Researcher: The target is a HEAT repeat domain-containing protein from Nocardioides, possibly just one domain of it: MRAGTNQFSDPQPTSRAGLAESIEADDPDLISERLIALSLTDVDPDWLTGRSIELASHRSPQVRRAAVVALGHIARVHRAIDADVVLPHLRAMSDDPELAGAAADALDDIEMFAGDVHDRGTDG

The starting binder is a nanobody: EVQLQASGGGLVQAGGSLRLSCAASRSISSLILMGWYRQAPGKQRELVASITRDGIKLYPDSVKGRFAISRDNAENTVYLQMNSLKPEDTAVYYCNTLDFDFNDFWGQGTQVTVSS

A model of the two together, with the target as the first chain:
Amino acid sequence: MRAGTNQFSDPQPTSRAGLAESIEADDPDLISERLIALSLTDVDPDWLTGRSIELASHRSPQVRRAAVVALGHIARVHRAIDADVVLPHLRAMSDDPELAGAAADALDDIEMFAGDVHDRGTDG
Amino acid sequence: EVQLQASGGGLVQAGGSLRLSCAASRSISSLILMGWYRQAPGKQRELVASITRDGIKLYPDSVKGRFAISRDNAENTVYLQMNSLKPEDTAVYYCNTLDFDFNDFWGQGTQVTVSS
Repeated sequence: MRAGTNQFSDPQPTSRAGLAESIEADDPDLISERLIALSLTDVDPDWLTGRSIELASHRSPQVRRAAVVALGHIARVHRAIDADVVLPHLRAMSDDPELAGAAADALDDIEMFAGDVHDRGTDG
Repeated sequence: EVQLQASGGGLVQAGGSLRLSCAASRSISSLILMGWYRQAPGKQRELVASITRDGIKLYPDSVKGRFAISRDNAENTVYLQMNSLKPEDTAVYYCNTLDFDFNDFWGQGTQVTVSS
């Protein structure tokens, strides 16, 4: 029964389910659009970080670049980033000619939106 | 390369409305994402609204229901309608876009000041 399943919102383009549907459909335009849109919401940043790192190895160059953009957007939304996880991946992505430009932009986002992270480079 | 020109800022009383415009130097139908951001003195820049090429609109909770982003492909312009303005909305507002190569472009800011 439709009424008995889930009467909260229909799948939103900015939901985890919406992204999963686009990945299952294997549609690079839809994956990229939904990933970028989701990255500008208050979705769990740890989950989105993991998802974006996985999609950065996708077969489509478009999806790979969108994933790198999403890592920068996490900094835009949360004004913080899990630097121990994200920075090593962005540095590695900077070595890939297809991702280097997007990786540089993501690093700029971290500086612009979450600059305090770098100022706290000492323990405690 | 995309140049963005933001305009429409000004001084307004709390509860009032303003409409910001961001004119692009190239067709906005060729851009993947456009957005509005703001930065208050002493604070980091923050997202206010974004719109994808296919019209998916995103807002943080702080402005949801009060702000509306829209795009006009014929005018190469993205708008931010701001209603029910509060003093905490006072900031410089910047527009930003993402092109097909995922390059980021920022406009110059326009000042919005909301007096109590």

With residues numbered sequentially along each chain, how does it sit?

Modeller: All structures and binding outcomes here come from computation rather than experiment. The nanobody lies against a mostly helical surface. CDR1 and CDR2 meet target I36, A37 and L40, while CDR3 reaches from I36 to V69 and R76. The framework also takes part, touching target R76, R79, M112 and F113.

Researcher: What does N to Q at position 96 do? That CDR3 asparagine hydrogen-bonds to target R76.

Modeller: The design underperforms the parent sequence by a wide margin in silico, and no reliable pose emerges. Glutamine keeps the amide but adds a carbon, so the hydrogen bond may depend on exact reach.

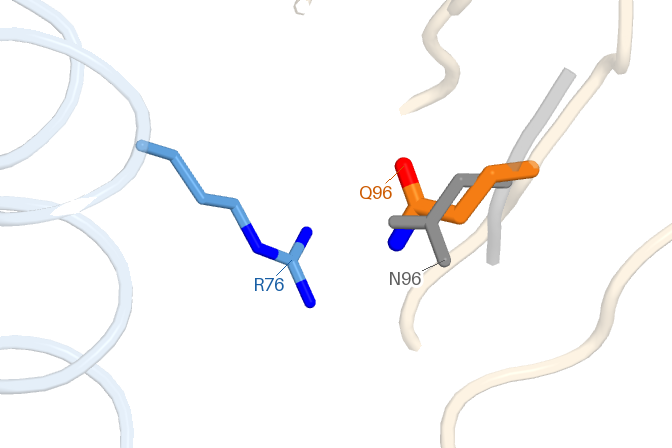
N to Q at position 96 beside target R76, with the old side chain gray, the new one orange and target residues blue. Dashes in these pictures mark polar contacts in a single prediction; a bond that most other predictions lack is treated as absent in the text.

Researcher: And N to G at position 103, a CDR3 residue with no consistent target contact?

Modeller: It scores below the parent. G103 grazes target D105. Binder F100 gains target S32 and Q62, and W106 gains R76, but binder F102 loses Q62, R65 and A66. Glycine's flexibility probably lets the loop rearrange.

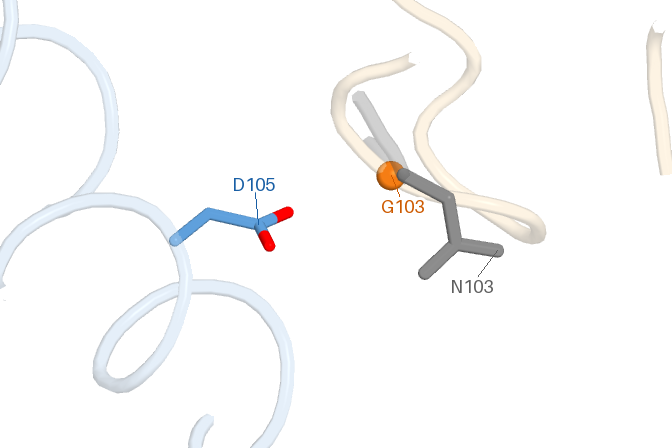
N to G at position 103, with target D105.

Researcher: In CDR2, D54 sits near the like charge of target E33. What about D to P at position 54?

Modeller: That underperforms in silico. Proline only brushes E33. The repulsion is gone, but the aspartate may suit this turn better than a rigid ring does.

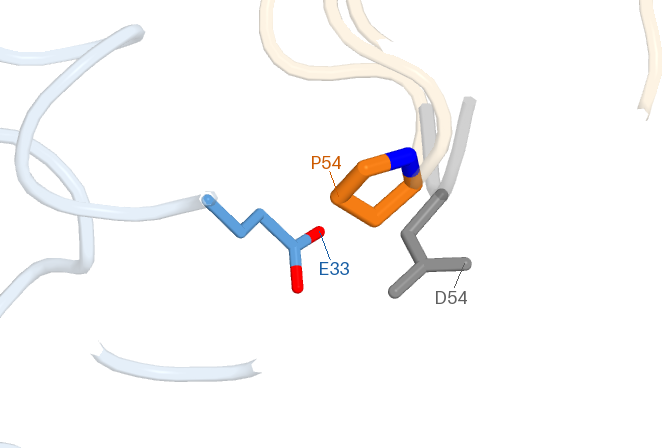
D to P at position 54, with target E33.

Researcher: F102 in CDR3 rests against target Q62, R65, A66 and V69. How does F to H at position 102 fare?

Modeller: It scores far below the parent, with no dependable placement. A smaller, more polar ring may fit poorly against alanine, valine and the carbon stems of the polar residues.

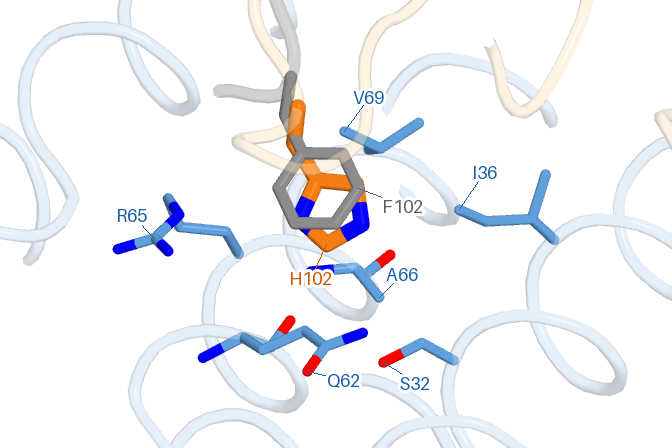
F to H at position 102, with target Q62, R65, A66 and V69.

Researcher: Next door, D101 just grazes target R65. What of D to S at position 101?

Modeller: The design scores level with the parent, which is retained. Serine grazes R65 too, suggesting that the charge contributes little here.

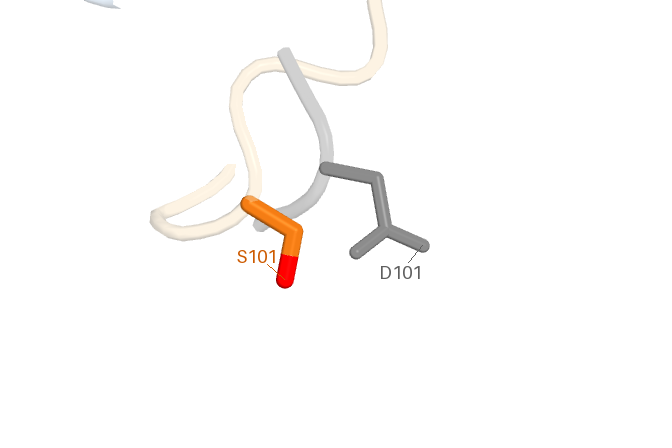
D to S at position 101, with no target residue near enough to draw.

Researcher: D104 in CDR3 forms a salt bridge with target R76 but also lies near acidic D109. What follows from D to F at position 104?

Modeller: It underperforms in silico. The nanobody adopts another pose, with F104 against target G50, I53 and V85. Losing the salt bridge plausibly weakens the original arrangement.

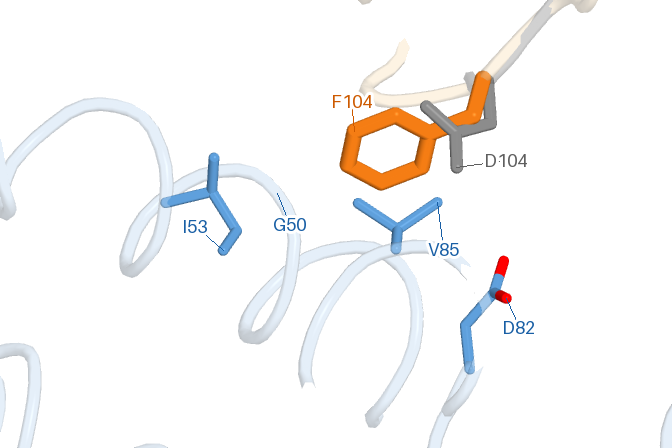
An overlay of D to F at position 104, with target G50, I53 and V85.

Researcher: L98 in CDR3 nestles against target I36 and V69. Suppose it is L to V at position 98?

Modeller: The design falls far below the parent and cannot be placed with confidence. Valine is still hydrophobic, but may be too short to span those residues.

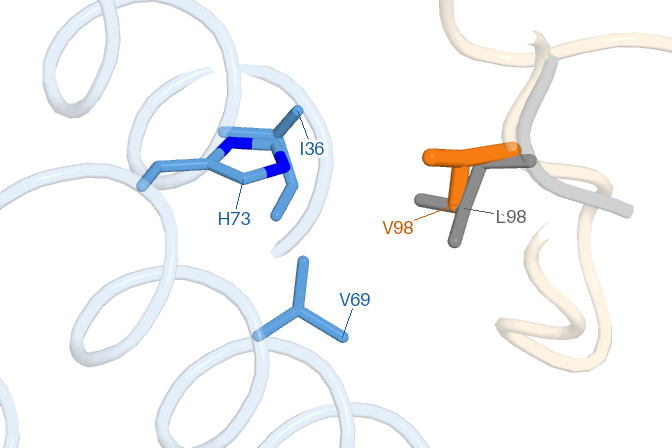
L to V at position 98, with target I36, V69 and H73.

Researcher: And L to K at position 98, facing the same pair?

Modeller: This too underperforms badly in silico, without a trustworthy pose. Lysine has length but brings a charge to a greasy patch. Together, these substitutions suggest a need for both reach and nonpolar character.

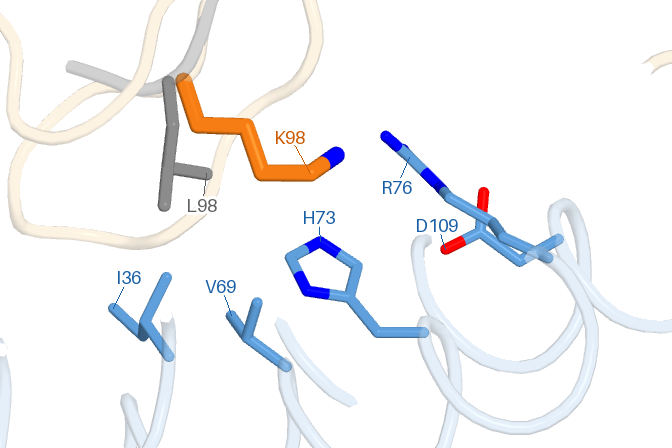
An overlay of L to K at position 98, with target I36, V69, H73 and R76.

Researcher: Back beside target E33, what does D to F at position 54 give?

Modeller: It scores below the parent, although the ring lies against target P13 and E33. Both replacements remove the like charge and lose ground, so aspartate may help the loop's shape in a way the contacts don't show.

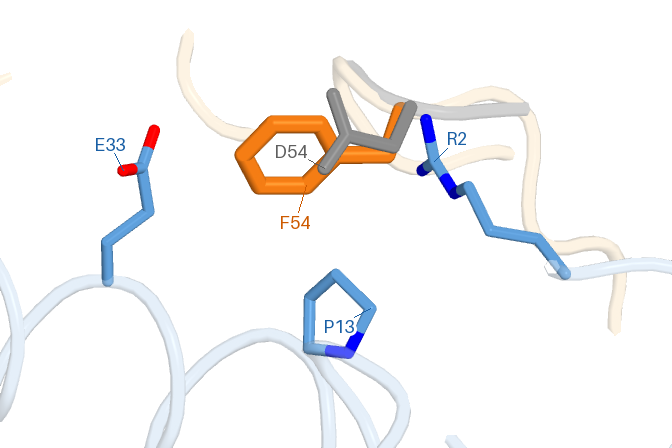
An overlay of D to F at position 54, with target R2, P13 and E33.

Researcher: I56 in CDR2 lightly touches target P13, T14 and A37. How about I to L at position 56?

Modeller: It underperforms heavily in silico, and the pose becomes uncertain. Such faint contacts don't explain that. Isoleucine's branching near the backbone might support the loop.

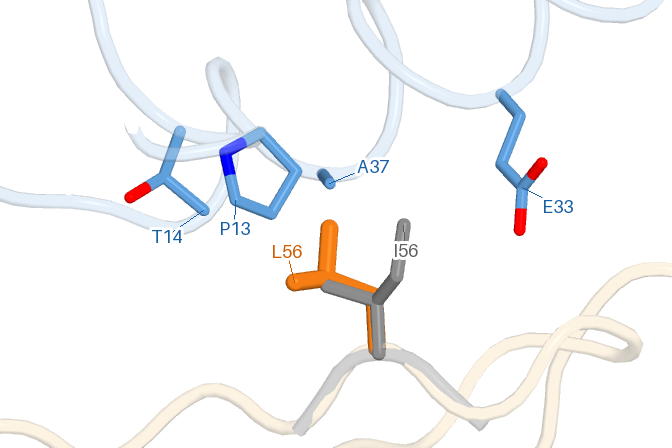
An overlay of I to L at position 56, with target P13, T14, E33 and A37.

Researcher: What about F to G at position 102, the ring lying on target Q62, R65, A66 and V69?

Modeller: The result is far below the parent, with no convincing pose. Glycine leaves no side chain to cover that patch and probably loosens CDR3.

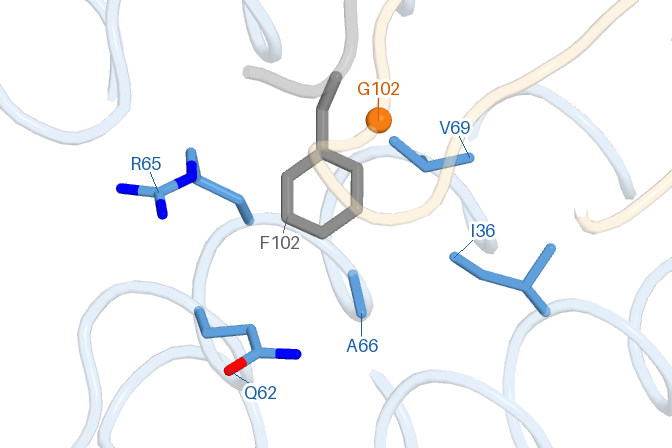
F to G at position 102, with target I36, Q62, R65, A66 and V69.

Researcher: And D to Y at position 104, replacing the partner of target R76?

Modeller: That design greatly underperforms in silico and finds no reliable pose. Like phenylalanine, tyrosine adds bulk and cannot make the salt bridge, which suggests a small acid suits this spot.

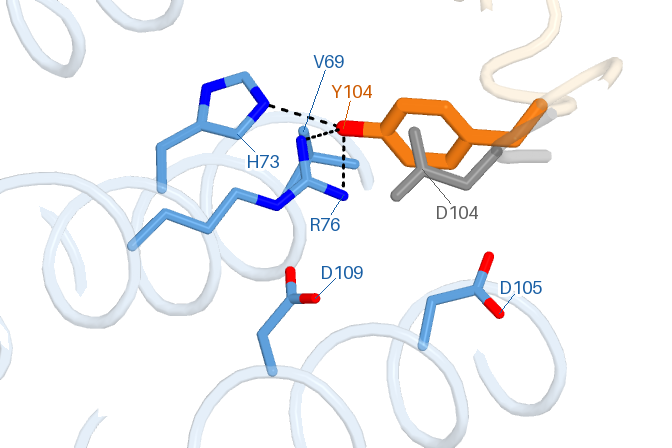
D to Y at position 104, with target H73, R76, D105 and D109.

Researcher: The ring of F102 touches target R65, along with Q62, A66 and V69. What happens with F to E at position 102?

Modeller: It scores about even with the parent, which stays. However, the pose differs and E102 makes no lasting target contact. The contacts don't explain the tie, and it is no evidence that glutamate fits the original patch.

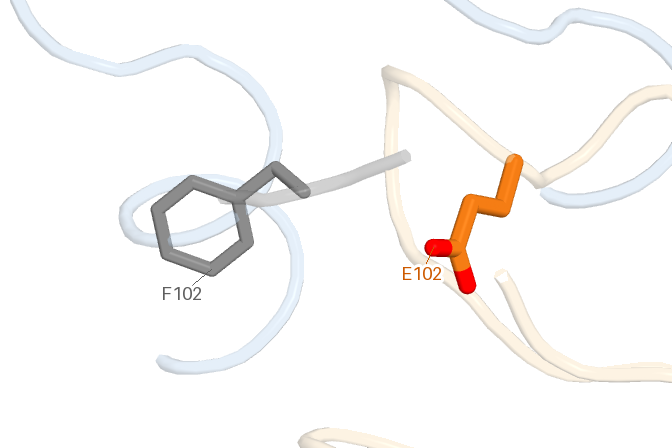
An overlay of F to E at position 102, with no target residue within drawing range.

Researcher: L33 in CDR1 leans on target L40. How does L to W at position 33 do?

Modeller: It lands far below the parent, with no credible placement. Tryptophan is probably too large for this leucine-to-leucine contact.

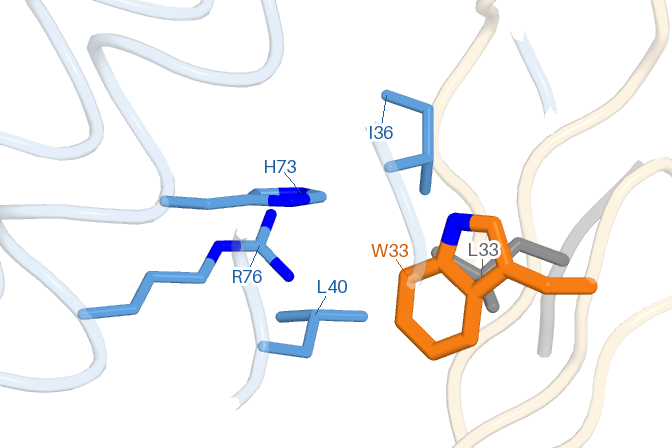
L to W at position 33, with target I36, L40, H73 and R76.

Researcher: L58 in CDR2 also leans on target L40. What about L to N at position 58?

Modeller: The design outperforms the parent in silico and becomes the new parent sequence. N58 rests against target T41, in a loop just past L40. A small polar side chain may suit this helix end, where backbone groups are available for hydrogen bonding.

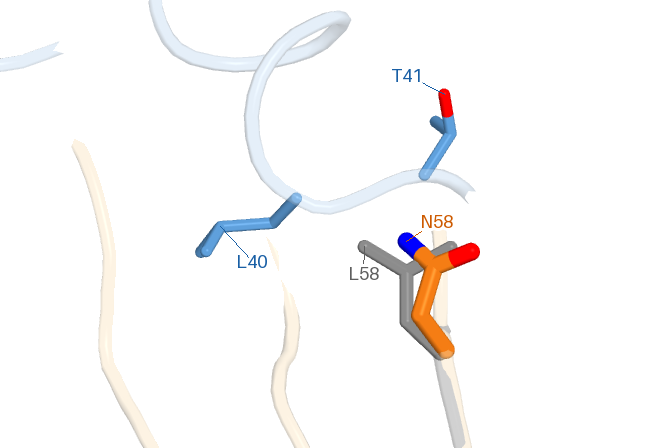
An overlay of L to N at position 58, with target L40 and T41.

Researcher: With N58 in place, what of F to L at position 100, a CDR3 residue without steady target contact?

Modeller: It scores above the parent and is carried forward. L100 makes no steady contact either, and binder R53 loses a salt bridge with target E33. The contacts don't account for the gain, though a smaller side chain might help CDR3 settle.

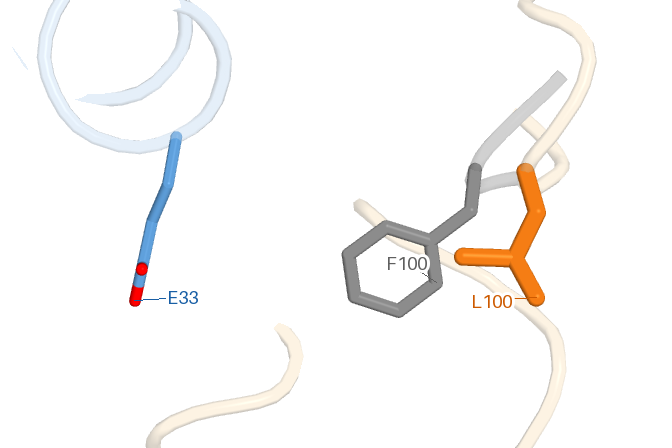
F to L at position 100, with target E33.

Researcher: In this parent, F102 touches target I36, Q62, R65, A66 and V69. What does F to I at position 102 do?

Modeller: It underperforms in silico, so phenylalanine stays. Isoleucine touches the same residues. Elsewhere, binder I32 meets target E33, R53 regains its salt bridge, L100 makes a backbone hydrogen bond to Q62, and D104 no longer sits close to D109. These apparent gains don't explain the decline, but a flat ring may fill the patch better.

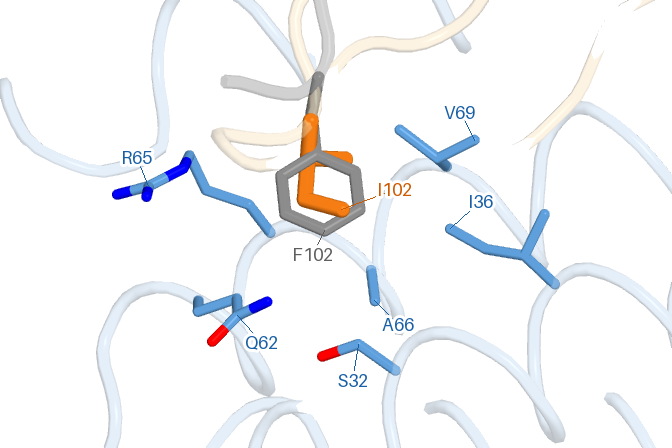
F to I at position 102, with target I36, Q62, R65, A66 and V69.

Researcher: Which design is best overall?

Modeller: The one combining L to N at position 58 with F to L at position 100: EVQLQASGGGLVQAGGSLRLSCAASRSISSLILMGWYRQAPGKQRELVASITRDGIKNYPDSVKGRFAISRDNAENTVYLQMNSLKPEDTAVYYCNTLDLDFNDFWGQGTQVTVSS

It scores far above the start, with a confidently predicted interface in which N58 also hydrogen-bonds to the backbone of target L40.

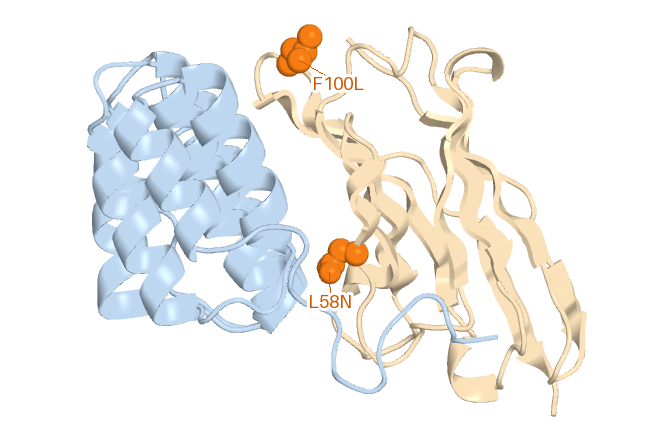
The final complex, with the target pale blue, the binder pale orange and the substituted side chains as orange spheres.

Researcher: So what does this target want from a binder?

Modeller: The predictions favor closely fitted hydrophobic side chains: binder L98 on target I36 and V69, F102 on the patch around A66, and L33 on L40. Around target R76, they favor a short amide at binder position 96 and an acid at 104. Framework Y37, R45, E46 and W106 complete the modelled interface along target R76, R79, M112 and F113, though their substitution is untested.

At the edges, the predictions favor asparagine at 58, leucine at 100, and keeping D54 and I56, while 101 tolerates serine. They argue against extra bulk at 33, 96 or 104, a shorter or charged residue at 98, histidine, glycine or isoleucine at 102, and glycine at 103.